Scientist: A tryptophan juts from a helix of our target, a helix-turn-helix domain-containing protein from Lacticaseibacillus. The target sequence is: MAKTIANRDMVIALRRKRGEENTSMNELAKQTGVSVWTLRAILQSTGEKPTRPSTIAKLNKWLYQRV

The starting minibinder, 86 residues long, is: SEVERPISEMQRELAKLSEEEADKLEEFRAENDIEGVKRYLRRQGHGEIAEFIEKVQEVMKGDPEKALERIMSGIAIALEFPSEFQ

The predicted pose of the binder on its target:
């Protein structure tokens, strides 16, 4: 059904913004609402990991919101 | 192993949940609410999954914090990546 993936561009953007903000994995989990285990799996992927659409939405929100 | 088998059984069954059930269960998992997880599973007719969870809790009763971590990580992964458990 959902053909959503955590693509390479998303993985790279997540790693970069996390590094720029010095955000721990636990803090990233709190800010995104995505489990640490899911985040670890996505960040270690090569960008082809099928991922729930709701998770993709949460990560995109974090990447592109300025609050 | 004594822990690995019930975790594997739990994950295999969790991967079969509907999207609606998976979303709701993830809410309980995110709140670290293992009793809520088991209660919801039983109400949905998935009591066998709750039994696998309780088996892990019994096997690891000497380290309940680690048991919770192992159970919750197993849930998170199975709900997020169900195709890996077919």
């Amino acid at each position: 059904m959902a053909k959503t993936i955590a693509n390479r561009d998303m993985v790279i953007a997540l790693r970069r913004k996390r590094g720029e903000e010095n955000t721990s994995m636990n803090e990233l989990a709190k800010q995104t609402g995505v489990s640490v285990w899911t985040l670890r799996a996505i960040l270690q992927s090569t960008g082809e990991k099928p991922t729930r659409p709701s998770t993709i939405a949460k990560l995109n929100k974090w990447l592109y919101q300025r609050v | 192993s004594e822990v690995e088998r019930p975790i594997s059984e739990m994950q295999r069954e969790l991967a079969k949940l509907s999207e609606e059930e998976a979303d709701k269960l993830e809410e309980f998992r995110a709140e670290n609410d293992i009793e809520g997880v088991k209660r919801y599973l039983r109400r949905q007719g998935h009591g066998e999954i709750a039994e696998f969870i309780e088996k892990v809790q019994e096997v690891m009763k000497g380290d309940p914090e680690k048991a919770l971590e192992r159970i919750m990580s197993g849930i998170a992964i199975a709900l997020e990546f169900p195709s890996e458990f077919q």

How do they meet?

Colleague: All structures and outcomes here are predicted, not measured. The binder's fifth helix lies against that tryptophan, target Trp37. Acidic residues on its second helix pair with target Arg52, and its tail reaches target Lys49.

Scientist: The first candidate is E19K+A76K. Binder Glu19 forms a salt bridge with target Arg52, and binder Ala76 rests on target Trp37. What is the predicted verdict: tighter, looser, or the same binding?

Colleague: Much looser, with no reliable pose. One lysine may repel the arginine and the other may crowd the tryptophan, but their effects can't be separated.

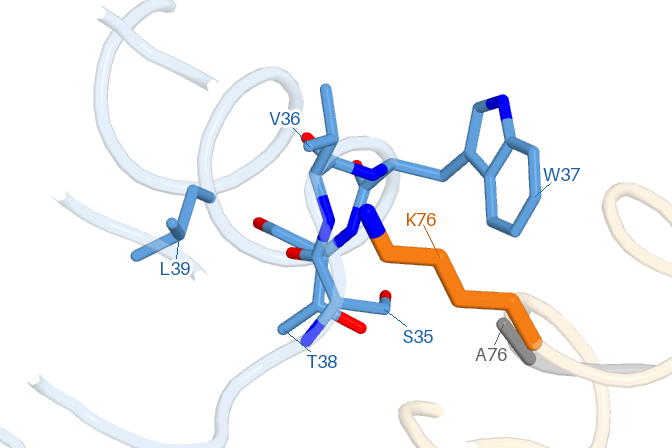
A76K is overlaid on the earlier pose near target Trp37 and Thr38, with the old side chain gray, the new one orange and target residues blue. Each close-up shows one of several predicted models, with close polar atoms joined by dashes; the discussion ignores those that don't recur across predictions.

Scientist: Binder Ile77 also leans on target Trp37. Is predicted binding preserved, improved, or reduced following I77T?

Colleague: Reduced, and the binder's placement becomes uncertain. Threonine is smaller and more polar, so it probably covers the indole ring less well.

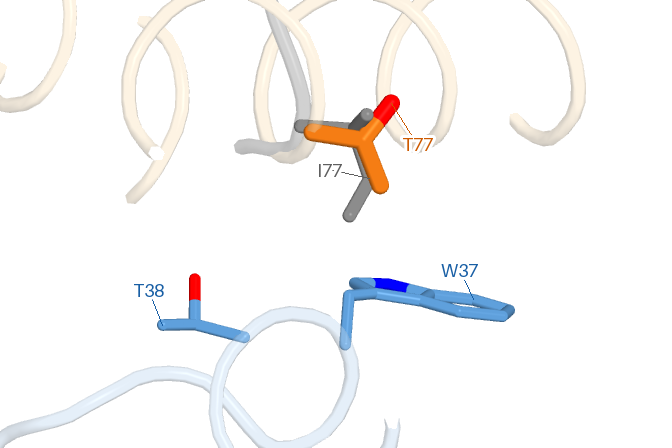
I77T is shown beside target Trp37 and Thr38.

Scientist: Binder Ser73 meets the same tryptophan from one turn earlier. Does S73T make this a better binder in the predictions?

Colleague: No, a far worse one, without a dependable pose. The added methyl may not fit beside the ring, and a beta-branched side chain may suit this helix poorly.

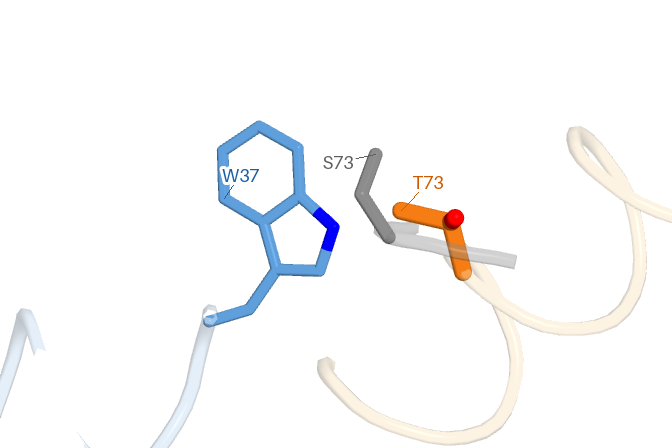
S73T appears next to target Trp37.

Scientist: E19Y+I77R replaces the binder's glutamate at target Arg52 and its isoleucine on target Trp37. Would that tighten or loosen the modelled grip?

Colleague: Loosen it greatly, leaving no clear docking. Arginine's charge may be unwelcome where isoleucine offers a nonpolar surface, though the tyrosine could contribute too.

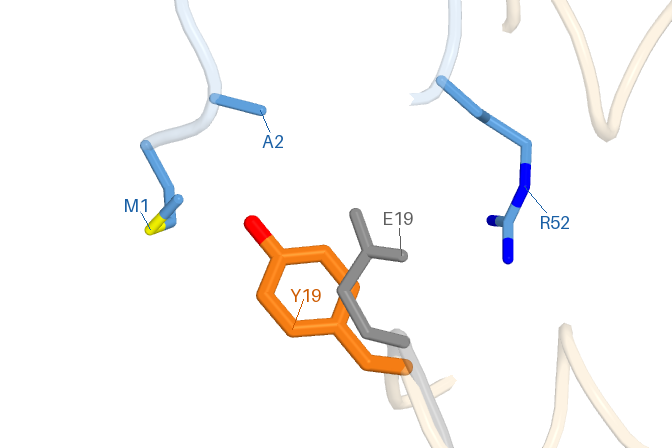
E19Y is laid onto the earlier pose with target Met1, Ala2 and Arg52.

Scientist: Binder Glu19 and Glu84 form salt bridges with target Arg52 and Lys49, respectively. In what direction, if any, would E19D+E84F move predicted binding?

Colleague: Steeply downward, and no trustworthy pose emerges. Aspartate keeps the charge with less reach, while phenylalanine drops it altogether, so both pairings might suffer.

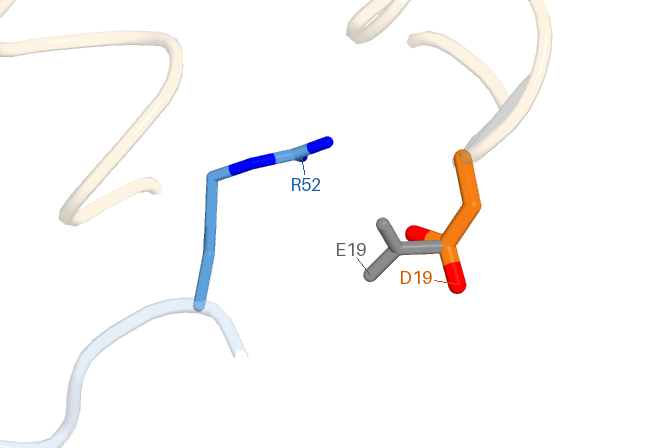
E19D is superimposed on the earlier pose beside target Arg52.

Scientist: Binder Glu80 nestles among target Thr38, Thr51, Arg52 and Thr55, hydrogen bonding to Thr55 and the Arg52 backbone. What's the computed verdict on E80Q?

Colleague: Far looser, with the docking unresolved. Glutamine is nearly the same size, but it is neutral and swaps an acceptor oxygen for a donor group. That suggests this spot needs the carboxylate itself.

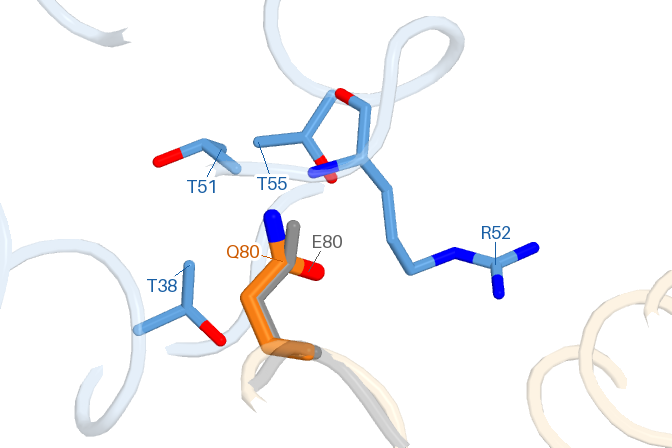
E80Q is overlaid on the earlier pose among target Thr38, Thr51, Arg52 and Thr55.

Scientist: Binder Glu69 grazes target Trp37, while binder Phe81 lies against target Thr38, Ala41, Ile42 and Lys49. Is binding expected to be preserved, improved, or reduced after E69A+F81R?

Colleague: Sharply reduced, and there is no convincing pose. Putting a charge on that largely nonpolar patch, near a lysine, is a plausible cause, although neither substitution is isolated.

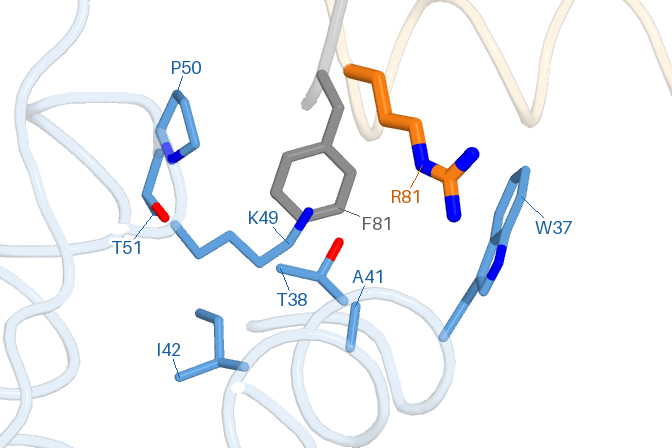
F81R is shown with target Thr38, Ala41, Ile42 and Lys49.

Scientist: S73E+E84K changes the binder's serine on target Trp37 and its glutamate paired with target Lys49. Does it give a better predicted binder?

Colleague: No, a worse one, whose position is uncertain. A carboxylate against the ring could be unfavorable, as could lysine facing lysine.

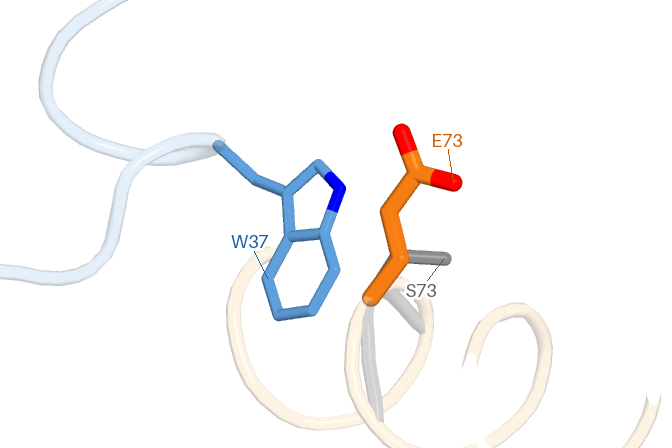
S73E is placed on the earlier pose next to target Trp37.

Scientist: Take E69K+E84F, replacing the binder glutamates that skim target Trp37 and pair with target Lys49. Would the computed grip tighten or loosen?

Colleague: Loosen, by a lot, with no settled pose. Both candidates containing E84F fare badly, which casts suspicion on it, but each carries another substitution.

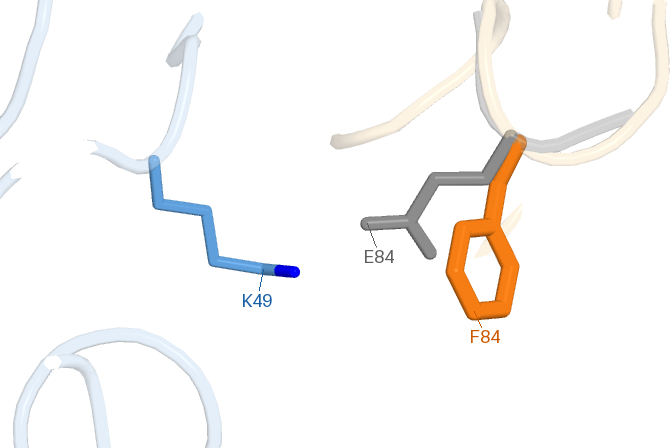
E84F is laid onto the earlier pose near target Lys49.

Scientist: A76Y changes only the binder's alanine against target Trp37. Which way, if any, does predicted binding move?

Colleague: Far downward, and the binder has no reliable placement. Aromatic rings can stack, but they need room. Together with the earlier lysine, this suggests that only a small side chain fits here.

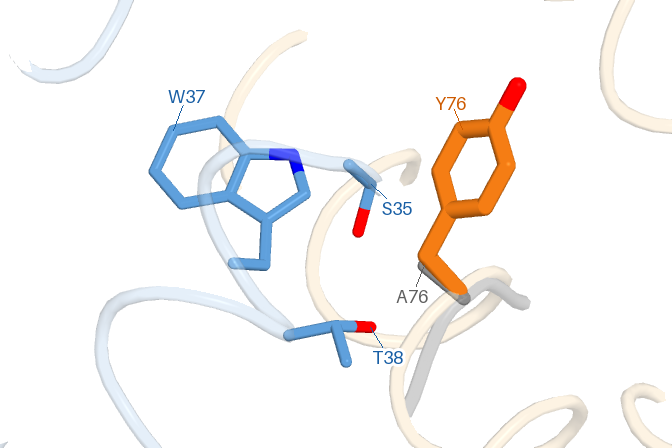
A76Y appears with target Ser35, Trp37 and Thr38.

Scientist: Binder Asp23 pairs with target Arg52, and binder Glu80 hydrogen bonds to that arginine's backbone and target Thr55. Give me the predicted verdict on D23Y+E80R.

Colleague: Much looser, without a credible pose. It removes acids around the target's arginine and adds a positive charge. Since even glutamine fares badly at binder position 80, E80R could be enough to explain it.

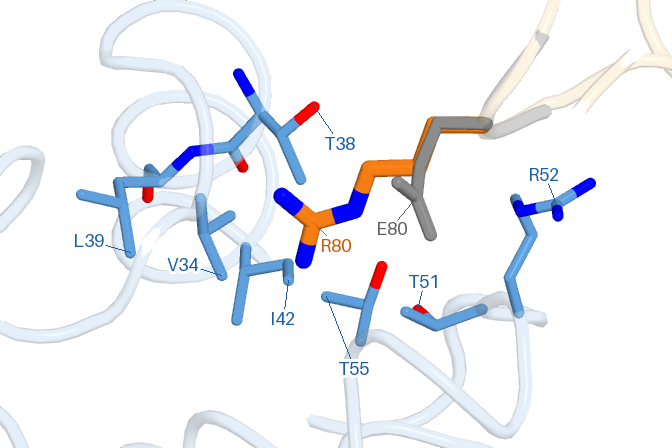
E80R is superimposed on the earlier pose near target Thr38, Thr51, Arg52 and Thr55.

Scientist: Binder Ala22 only brushes target Arg52, and binder Phe81 covers the patch around target Ile42. Does A22M+F81L preserve, improve, or reduce modelled binding?

Colleague: It reduces it severely, leaving the pose in doubt. Leucine is still hydrophobic, so the ring's breadth may matter, or the methionine may get in the way.

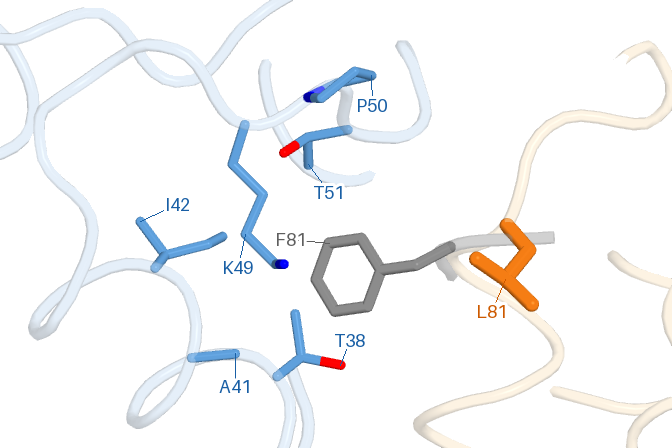
F81L is overlaid on the earlier pose by target Ala41, Ile42, Lys49 and Pro50.

Scientist: Binder Arg29, in the second helix, has only glancing contact with target Ser35 and Trp37. Is R29P predicted to make a better binder?

Colleague: No, it's about the same, so the starting design remains the incumbent. Proline skims the same residues. Binder Glu26 gains a salt bridge to target Arg52, and binder Asn32 and Glu69 engage target Trp37 as binder Ser73 and Ile77 let go. Those shifts may cancel out, despite proline's tendency to disrupt helices.

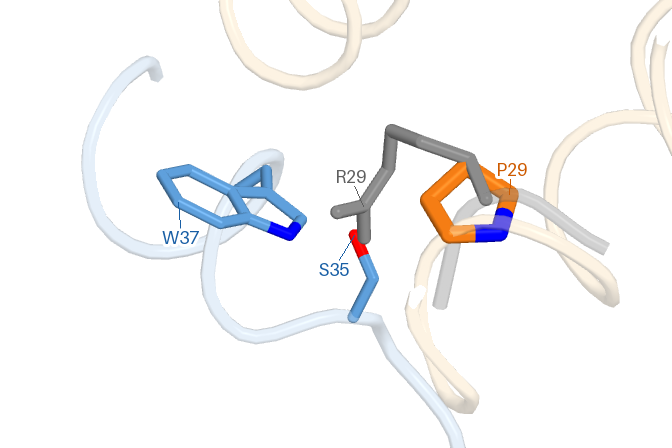
R29P is shown near target Ser35 and Trp37, with the old binder laid onto the new pose.

Scientist: In E19W+S83H, the binder's old glutamate pairs with target Arg52, and its old serine has no lasting target contact. Would the modelled grip tighten or loosen?

Colleague: Tighten greatly, and this becomes the incumbent. Binder Trp19 lies on target Arg52 and Pro53, and binder His83 meets target Pro50. Binder Glu80 adds hydrogen bonds to target Thr38 and, backbone to backbone, target Arg52, while binder Phe81 reaches target Thr51. A broad indole over arginine and proline may more than repay the lost salt bridge, though the histidine could share the credit.

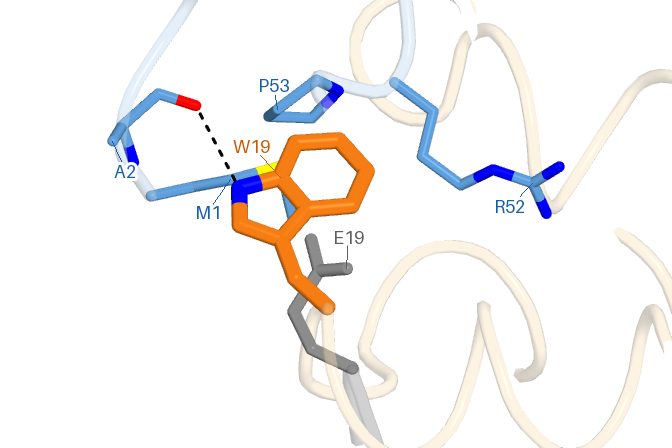
E19W is shown with target Arg52 and Pro53, along with Met1 and Ala2.

Scientist: On that incumbent comes R29M+E54D. Binder Arg29 grazes target Ser35 and Trp37, and binder Glu54 makes no consistent contact. In what direction, if any, does computed binding move?

Colleague: Upward, so both are carried forward. Binder Met29 settles against target Trp37, while binder Asp54 stays out of the interface. Binder Glu26 gains packing and hydrogen bonds with target Ser35. Meanwhile, binder Ser73 and Ile77 leave the tryptophan, and binder Glu80 loses its hydrogen bond to target Thr38. Methionine's flexible, nonpolar chain on the ring is the likelier cause, but it isn't isolated.

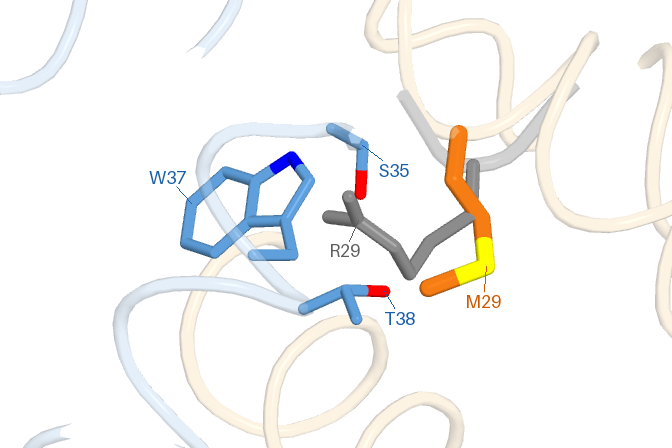
R29M appears by target Ser35, Trp37 and Thr38, with the old binder overlaid on the new pose.

Scientist: Binder Glu84 now sits near another negative charge, target Glu48. What's the predicted verdict on E84Y: tighter, looser, or the same?

Colleague: Tighter, and it joins the incumbent. Binder Tyr84 rests on target Thr46 and hydrogen bonds to target Glu48, which loses its bond to binder His83. Binder Phe81 gains contact with target Thr46 and Lys49. Tyrosine probably helps by replacing repulsion with a hydrogen bond donor, something phenylalanine lacks.

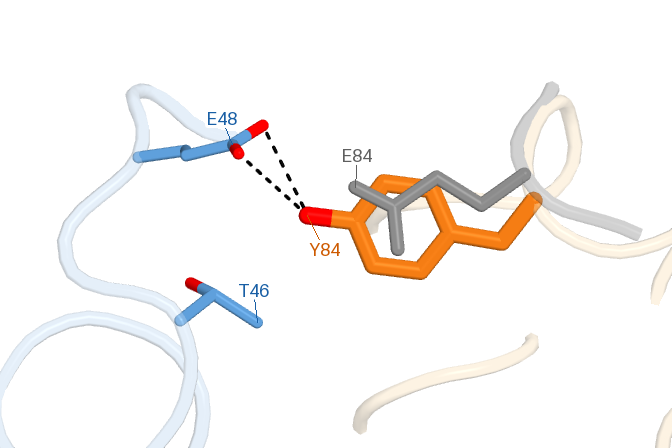
E84Y is shown beside target Thr46 and Glu48.

Scientist: A30K+Y84L replaces that tyrosine, with its hold on target Thr46 and Glu48, and the binder's alanine against target Ser35. Is predicted binding preserved, improved, or reduced?

Colleague: Reduced. Binder Leu84 hardly reaches target Glu48, which bonds to binder His83 again, and binder Phe81 trades target Thr46 for Ala41. Binder Lys30 still touches target Ser35 and hydrogen bonds to the backbone of target Gly33, but sits near target Lys58. That repulsion, the missing tyrosine contacts, or both could be responsible.

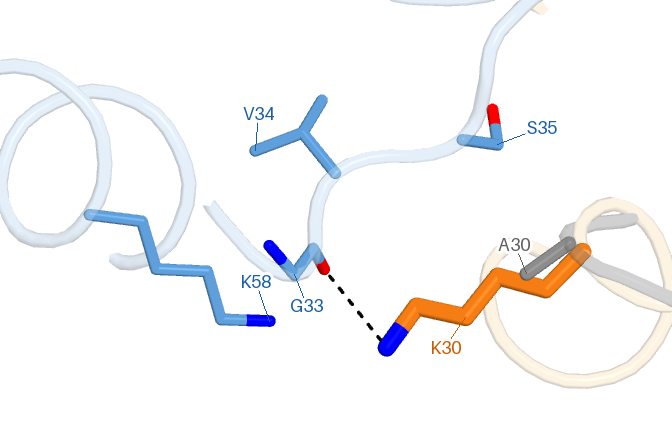
A30K appears among target Gly33, Val34, Ser35 and Lys58.

Scientist: Binder Ala22 skims target Arg52, and binder Phe81 now spans target Ile42, Thr46, Glu48, Lys49 and Pro50. Does A22Y+F81G make a better binder, as modelled?

Colleague: No, a much worse one. Binder Tyr22 does lie against target Arg52, but binder Gly81 merely brushes target Pro50. Binder Glu26 stops packing against the arginine, and binder Glu80 loses its contact with target Pro50 and its backbone bond to target Thr51. Glycine probably leaves the patch bare and slackens the neighboring backbone.

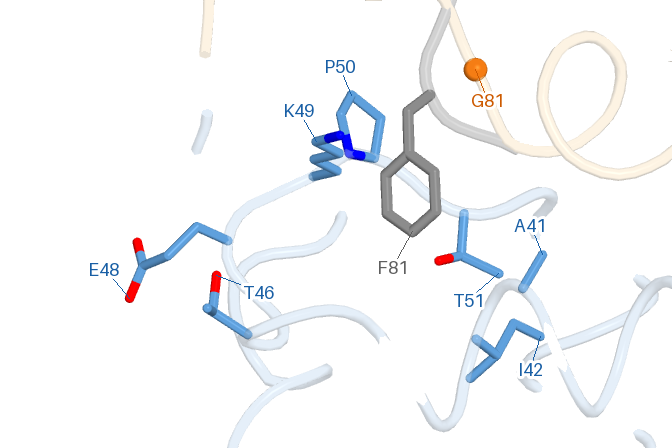
F81G is shown with target Ile42, Thr46, Glu48, Lys49 and Pro50.

Scientist: Binder Glu26 hydrogen bonds to target Ser35 and Thr38 and forms a salt bridge with target Arg52. Would E26R tighten or loosen the predicted grip?

Colleague: Loosen it drastically, with no dependable pose left. Arginine can't accept hydrogen bonds as a carboxylate does, and it probably repels the target's arginine.

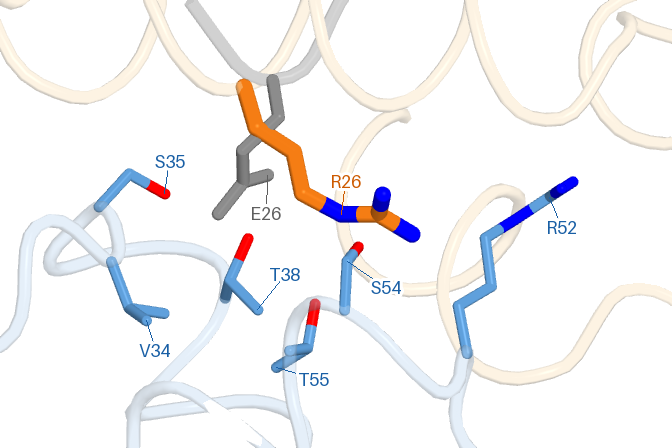
E26R appears near target Ser35, Thr38 and Arg52.

Scientist: Which design comes out best overall?

Colleague: The incumbent carrying E19W+R29M+E54D+S83H+E84Y. It is predicted to bind far better than the start, with a confidently modelled interface. Its sequence is: SEVERPISEMQRELAKLSWEEADKLEEFMAENDIEGVKRYLRRQGHGEIAEFIDKVQEVMKGDPEKALERIMSGIAIALEFPHYFQ

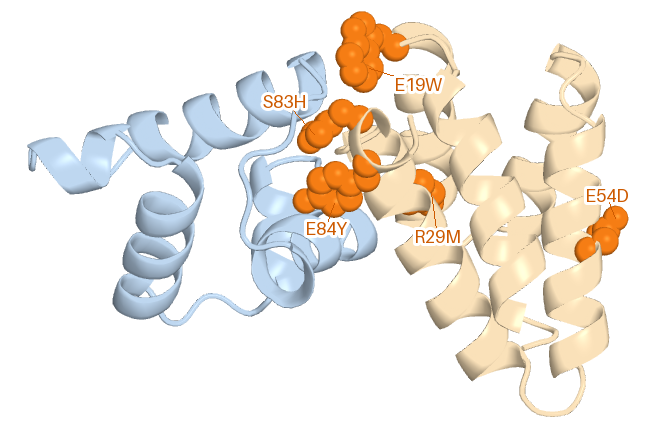
The whole final complex shows the target in pale blue and the binder in pale orange, with side chains that differ from the start as orange spheres.

Scientist: So what does this target want from a binder?

Colleague: The predictions favor acids around target Arg52 and the nearby hydroxyl groups. Binder Glu26 and Glu80 have the clearest support, since replacing either alone is very costly, and binder Asp23 adds a salt bridge. They also favor binder Trp19 over target Arg52 and Pro53, though its benefit is only seen together with S83H.

Around target Trp37, they favor close, mostly nonpolar packing from binder Met29, Leu68, Met72 and a small Ala76, with binder Glu69 alongside and a hydrogen bond from binder Asn32. In the binder's tail, they favor aromatic rings: Phe81 across the patch from target Ile42 to Pro50, and Tyr84 offering its hydroxyl to target Glu48.

They argue against positive charge at binder positions 26 and 80, and even a neutral amide at 80. Bulk at binder position 76 and threonine at 73 or 77 are disfavored too, at least in the starting design. Removing the binder's rings at 81 or 84 also looks costly, although that evidence comes from paired substitutions.